Scientist: The target is an anti-sigma factor antagonist from Chloroflexota, with this sequence: MEMKTRLVDKVNIIDISGRLDANTVAPVAAWLEQMTTKPGCRVLVNLSETIFVDSTGLATLVQGMKRSQQHQGEIYLCGMRRSVYMTFELTRLDKAFTIFADEEHALKAFAK

The starting minibinder is: MSYAEKIKRAFRQFKEGEEEGNSREATQGIIDFIKVLQEMKKDGLSEEEMDEIFEKALEEMAEELSEEQREFFRDLYDIMKSR

Co-folded model of the target and the binder:
Amino acid sequence: MEMKTRLVDKVNIIDISGRLDANTVAPVAAWLEQMTTKPGCRVLVNLSETIFVDSTGLATLVQGMKRSQQHQGEIYLCGMRRSVYMTFELTRLDKAFTIFADEEHALKAFAK
Amino acid sequence: MSYAEKIKRAFRQFKEGEEEGNSREATQGIIDFIKVLQEMKKDGLSEEEMDEIFEKALEEMAEELSEEQREFFRDLYDIMKSR
């Protein structure tokens, strides 16, 4: 697992490459905690290079979303491959998160 | 089976899946938990009734679930309740 963080148009972006699972989640969770406790946070999780997400990865994203809401912020997801998106569908988390096809659409949504 | 028992069964499946490194089993626990929440809404339970059932199930599983697991289900409940 690799992660890269960026700041684009006041949106804090994390790019997650590879597996987001119990063995790899810790640095992602730490970064999300840092970003989502900021009032009015704008966080984008770019999953375009993510090949697998397990229950621990889902939990980390859910906790990030809840924390952002508690601080009047937003977390969006983008770029999911079909196999990753199916995990969200099976858990119905595709209805809980705001999900975009790619980063461009997500950034436009934050600008509105 | 009561809603609380269905919720506890889902919690247990999630816990066991995580302990065994069985991501499919753990995900099924999440799916089943959400299904029970939707069933309660469909059956017309108020938010207060749902809160009581969820908190009861969580308290009864307190010794079996880790703090992190309890926090996850509480966060998930809060999100899914409002949806």

Colleague: All the structures and binding outcomes here are computed predictions, and none has been measured.

Scientist: What happens with aspartate in place of the binder's Ile34?

Colleague: It ranks about the same, so the starting design remains the reference, the best so far. On helix 2, isoleucine rests against the target's Arg92, and aspartate forms a salt bridge with it instead. The binder's Arg83 also ends up near that same positive charge, and its Ile79 loses contact with target Lys66, so gains and losses may cancel.

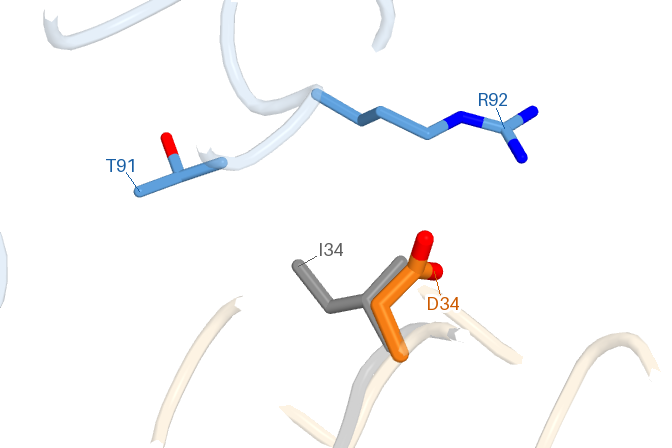
Aspartate (orange) in place of the binder's Ile34 (gray), with target Thr91 and Arg92 in blue. Throughout, dashed lines are the polar contacts of just the one model drawn; the discussion ignores those that don't recur across predictions.

Scientist: And proline in place of Ile79?

Colleague: Predicted affinity falls, and isoleucine stays. It sits in the binder's helix 4, against the target's Met65 and Lys66, whereas the proline variant cannot be placed reliably. Proline lacks the backbone hydrogen that helical bonding needs, so it may distort this helix.

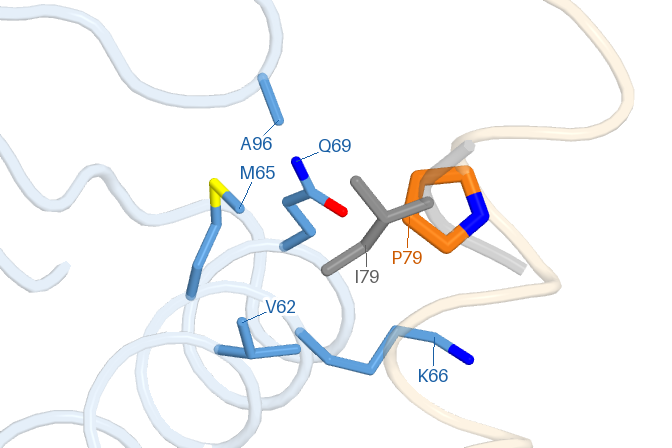
Proline in place of Ile79, overlaid on the earlier design's pose, with target Met65 and Lys66.

Scientist: What about phenylalanine in place of Leu76?

Colleague: That scores below the reference and is dropped. Leucine, also on helix 4, makes a hydrophobic contact with the target's Val62. With phenylalanine the binding arrangement is uncertain, perhaps because a rigid ring is too bulky for that space.

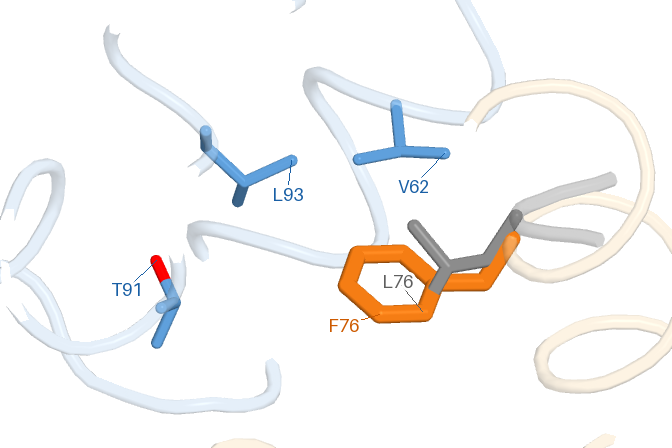
Phenylalanine in place of Leu76, with target Val62, Thr91 and Leu93.

Scientist: How does asparagine in place of Glu68 fare?

Colleague: Predicted affinity rises, and this becomes the reference. The glutamate on helix 4 only grazes the target's Gln63, while asparagine forms a hydrogen bond with it. A shorter, neutral amide that can both donate and accept hydrogen bonds seems a better partner for that glutamine.

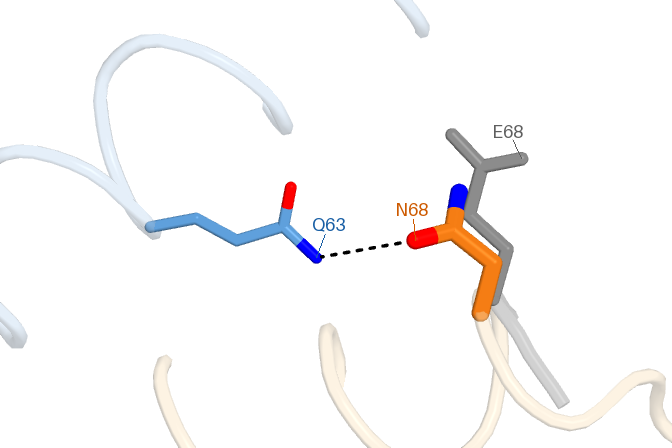
Asparagine in place of Glu68, with target Gln63.

Scientist: From there, what does alanine in place of Asp75 do?

Colleague: It ranks worse, so aspartate is kept. Both side chains lie against the target's Lys66 from helix 4. The variant even gains hydrogen bonds, from binder Glu18 to target Thr56 and from binder Arg83 to the backbone of target Lys95. The contacts don't explain the drop, though losing a negative charge near the lysine could matter.

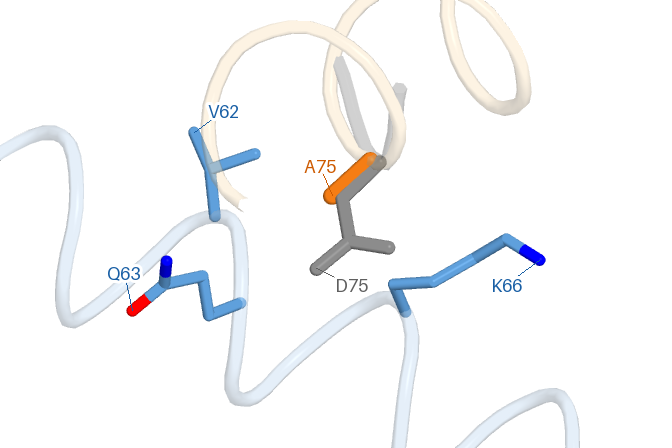
Alanine in place of Asp75, with target Val62, Gln63 and Lys66.

Scientist: Suppose the mutation is leucine in place of Ile79?

Colleague: Predicted affinity is essentially unchanged, and the reference keeps isoleucine. Leucine covers the same target residues, Met65 and Lys66, and the binder's Arg83 adds a hydrogen bond to the backbone of target Lys95. A hydrophobic side chain of equal size appears to serve equally well in this design.

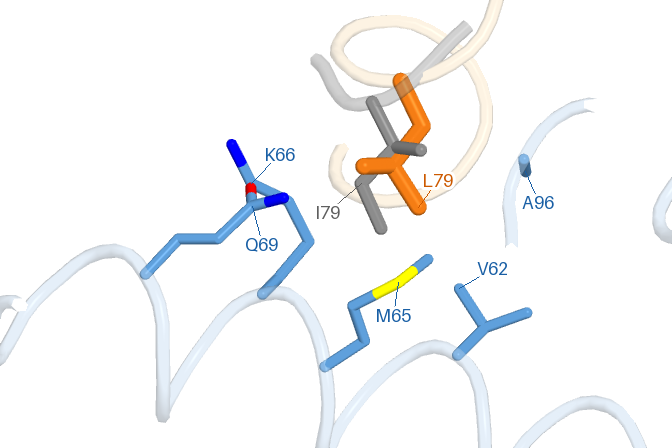
Leucine in place of Ile79, with target Val62, Met65 and Lys66.

Scientist: What comes of tryptophan in place of Phe72?

Colleague: That design is expected to be a much weaker binder and is set aside. Phenylalanine on helix 4 lies over the target's Ala59 and Val62, and the tryptophan variant has no dependable placement. This small hydrophobic patch may not accommodate the larger double ring.

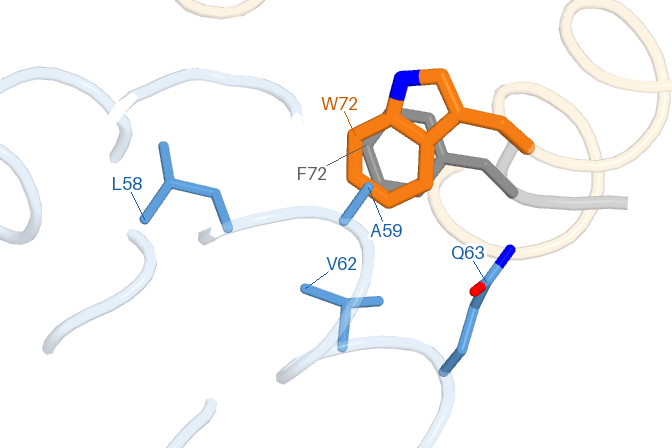
Tryptophan in place of Phe72, with target Leu58, Ala59, Val62 and Gln63.

Scientist: And glycine in place of Ile79?

Colleague: It scores far below the reference, which stands. Glycine has no side chain to take over isoleucine's contacts with target Met65 and Lys66, and the modelled complex is unreliable. Lost hydrophobic surface and a more flexible helix could both contribute.

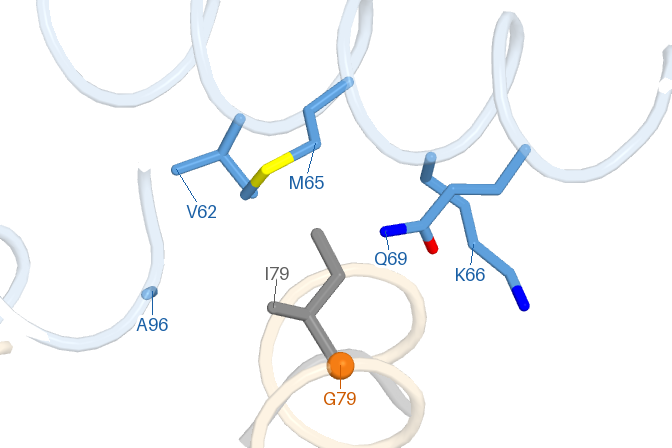
Glycine in place of Ile79, overlaid on the earlier design's pose, with target Met65 and Lys66.

Scientist: How about a step combining glutamine in place of Glu18 with methionine in place of Phe72?

Colleague: Predicted affinity falls sharply, and neither mutation is kept. In the reference, Glu18 on helix 1 only brushes target Ser55 and Thr56, while Phe72 covers target Ala59 and Val62. The variant's contacts are uncertain. Giving up the flat ring is a plausible cause, but the two effects can't be separated.

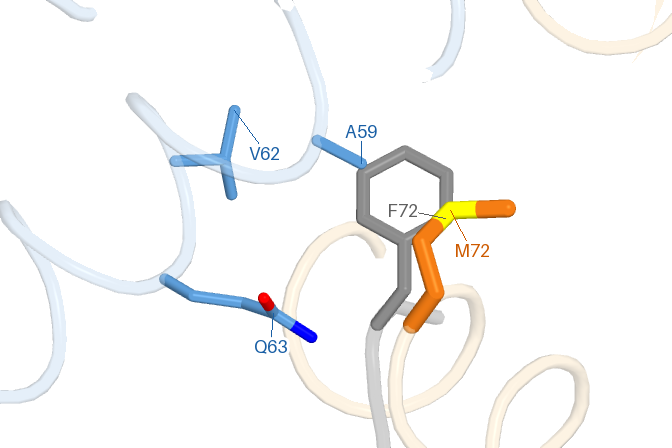
Methionine in place of Phe72, with target Ala59, Val62 and Gln63.

Scientist: What does glutamate in place of Ala26 do?

Colleague: It ranks far worse, so alanine remains. That small helix 2 residue just reaches the target's Ser55, and with glutamate no clear binding arrangement emerges. A long acidic side chain might crowd this spot or be repelled by the target's nearby Asp54.

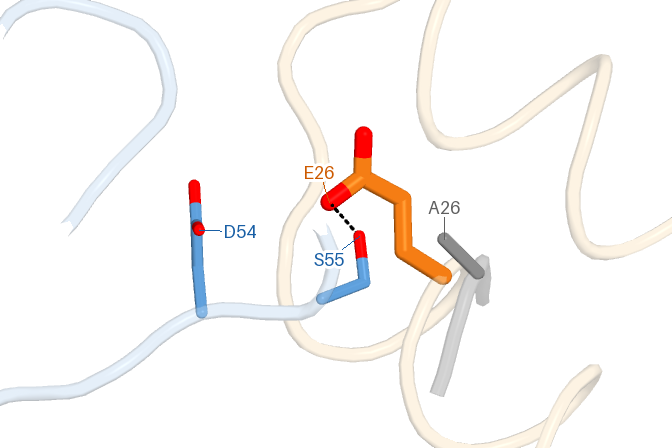
Glutamate in place of Ala26, with target Asp54 and Ser55.

Scientist: And serine in place of Ala26, along with valine in place of Ile79?

Colleague: The pair scores far below the reference and is discarded. The complex is too uncertain to show what replaces alanine's light touch on target Ser55 or isoleucine's contacts with target Met65 and Lys66. Serine adds polarity, valine trims hydrophobic bulk, and each favors helices less than the residue it replaces, so either could be responsible.

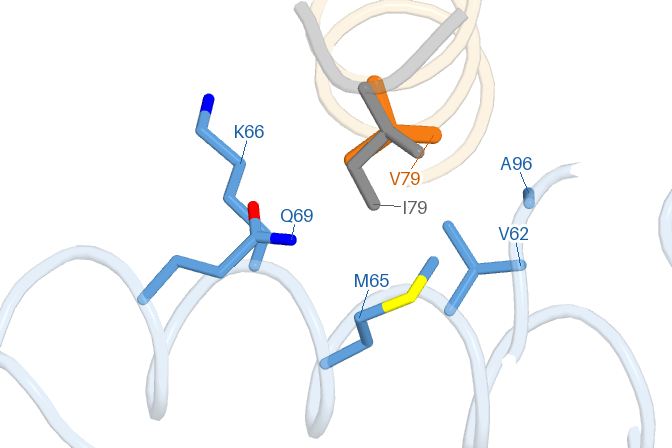
Valine in place of Ile79, with target Met65, Lys66 and Ala96.

Scientist: What happens with glycine in place of Ser23?

Colleague: A much weaker binder is expected, and serine stays. From helix 2 it makes only glancing contact with the target's Phe52 and Asp54, and the glycine variant can't be positioned with confidence. Such faint contacts don't account for the loss, but serine may help stabilize the start of its own helix.

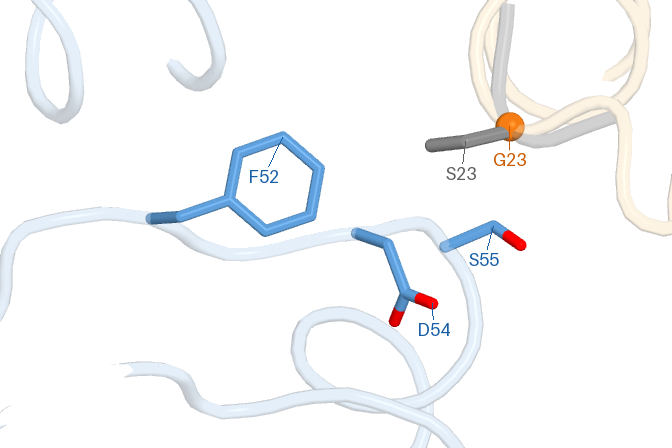
Glycine in place of Ser23, with target Phe52, Asp54 and Ser55.

Scientist: How do leucine in place of Glu18 and phenylalanine in place of Ile79 fare together?

Colleague: They rank far worse, and both are dropped. Leucine removes a polar group from the edge of target Ser55 and Thr56, while phenylalanine puts a ring where isoleucine fits against target Met65 and Lys66. With two mutations and no trustworthy structure, neither can be singled out.

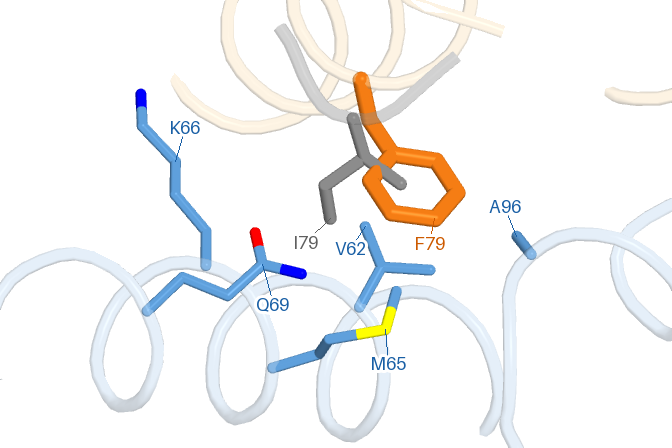
Phenylalanine in place of Ile79, with target Met65, Lys66 and Gln69.

Scientist: What about isoleucine in place of Thr27?

Colleague: It scores above the reference and takes its place. Threonine on helix 2 scarcely meets the target's Ser55 and Thr91, whereas isoleucine settles against Ser55. The binder's Met80 also gains a contact with target Arg92. The larger, nonpolar side chain probably fills space that threonine leaves open.

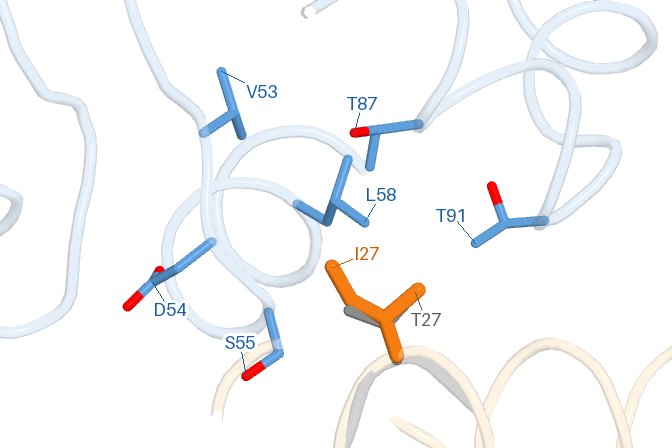
Isoleucine in place of Thr27, with target Ser55, Leu58 and Thr91.

Scientist: And leucine in place of Ile34?

Colleague: Predicted affinity falls steeply, so the reference is unchanged. Isoleucine leans on the target's Arg92, but leucine loses that contact and only skims target Thr91. The two are the same size, which suggests that where the side chain branches matters beside this target loop.

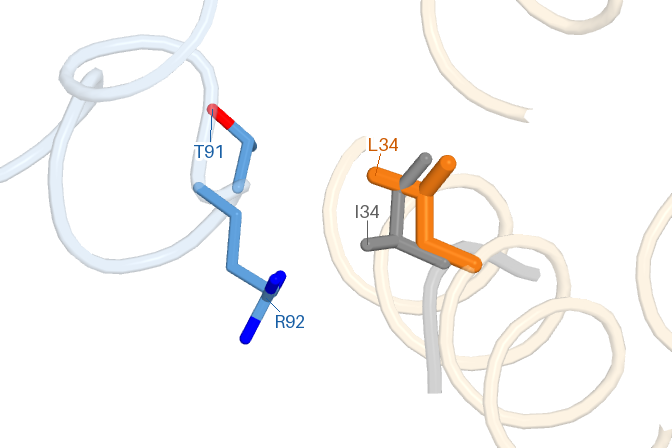
Leucine in place of Ile34, with target Thr91 and Arg92.

Scientist: What does a step with glutamine in place of Ile34 and lysine in place of Arg83 give?

Colleague: It is expected to be a much stronger binder, and both mutations enter the reference. Glutamine keeps the contact with target Arg92 and adds a hydrogen bond to the backbone of target Thr91. At the binder's tail, arginine lies against target Ala96 and bonds to its backbone, while lysine only brushes target Arg92, Lys95 and Ala96. The binder's Met80 now reaches Ala96 too. Glutamine's new bond is an appealing explanation, but the credit belongs to the pair.

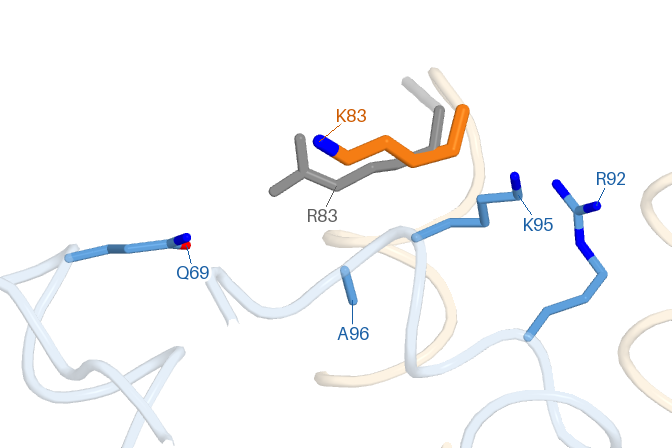
Lysine in place of Arg83, with target Arg92, Lys95 and Ala96.

Scientist: And serine in place of Gln34, with leucine in place of Ile79?

Colleague: That ranks far worse and is not carried forward. Serine retains both the backbone bond to target Thr91 and the contact with target Arg92. Leucine still meets the target's Met65 and Lys66, but trades its Ala96 for Val62.

Elsewhere, the binder's Ile27, Met80 and Lys83 gain contacts with target Asp54, Leu93 and Lys95, respectively. However, Met80 leaves target Ala96, and the hydrogen bonds from binder Glu18 to target Thr56 and binder Asn68 to target Gln63 disappear. Those losses may outweigh the gains. Leucine's neutral result earlier casts suspicion on serine, but that comes from a different reference.

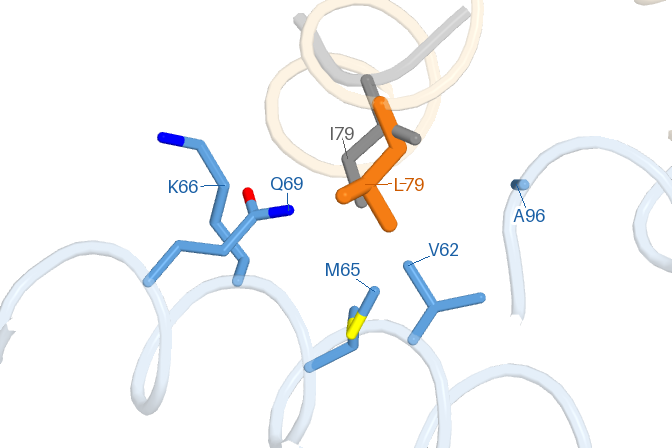
Leucine in place of Ile79, with target Val62, Met65, Lys66 and Ala96.

Scientist: Which design ranks best overall?

Colleague: The one carrying Ile27, Gln34, Asn68 and Lys83, which scores far above the start and has a confidently predicted interface: MSYAEKIKRAFRQFKEGEEEGNSREAIQGIIDFQKVLQEMKKDGLSEEEMDEIFEKALEEMAEELSENQREFFRDLYDIMKSK

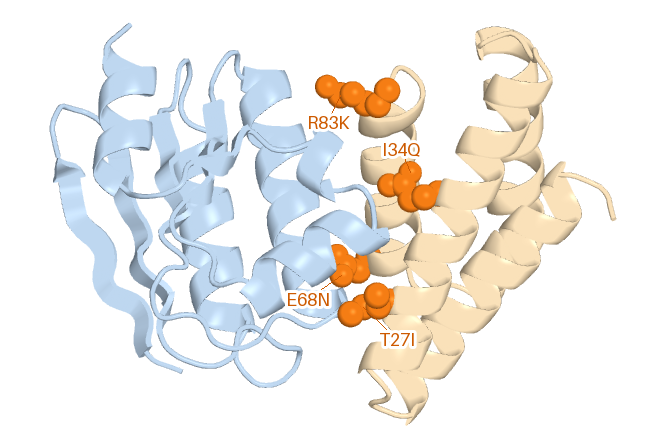
The whole final complex, with the target pale blue, the binder pale orange and side chains that differ from the start as orange spheres.

Scientist: So what does this target want from a binder?

Colleague: The predictions favor two helices with closely fitted hydrophobic side chains, bordered by polar contacts. On binder helix 2, isoleucines at 27, 30 and 31 cover target Ser55, Leu90 and Thr91. Glutamine at 34, favored together with lysine at 83, bonds to the target's backbone and joins binder Gln38 against target Arg92.

On helix 4, Phe72 covers target Ala59 and Val62, a medium-sized aliphatic residue at 79 meets target Met65 and Lys66, and Met80 reaches target Arg92 and Ala96. Around these, the binder's Asn68 bonds to target Gln63 and its Glu18 to target Thr56. Its Asp75 and Asp78 flank target Lys66, with Asp78 forming a salt bridge.

The predictions disfavor bulkier aromatic residues at binder positions 72 and 76, proline or glycine at 79, glycine at 23, glutamate at 26 and alanine at 75. Even a conservative swap depends on its site: on its own, leucine for isoleucine is tolerated at 79 but greatly lowers predicted affinity at 34.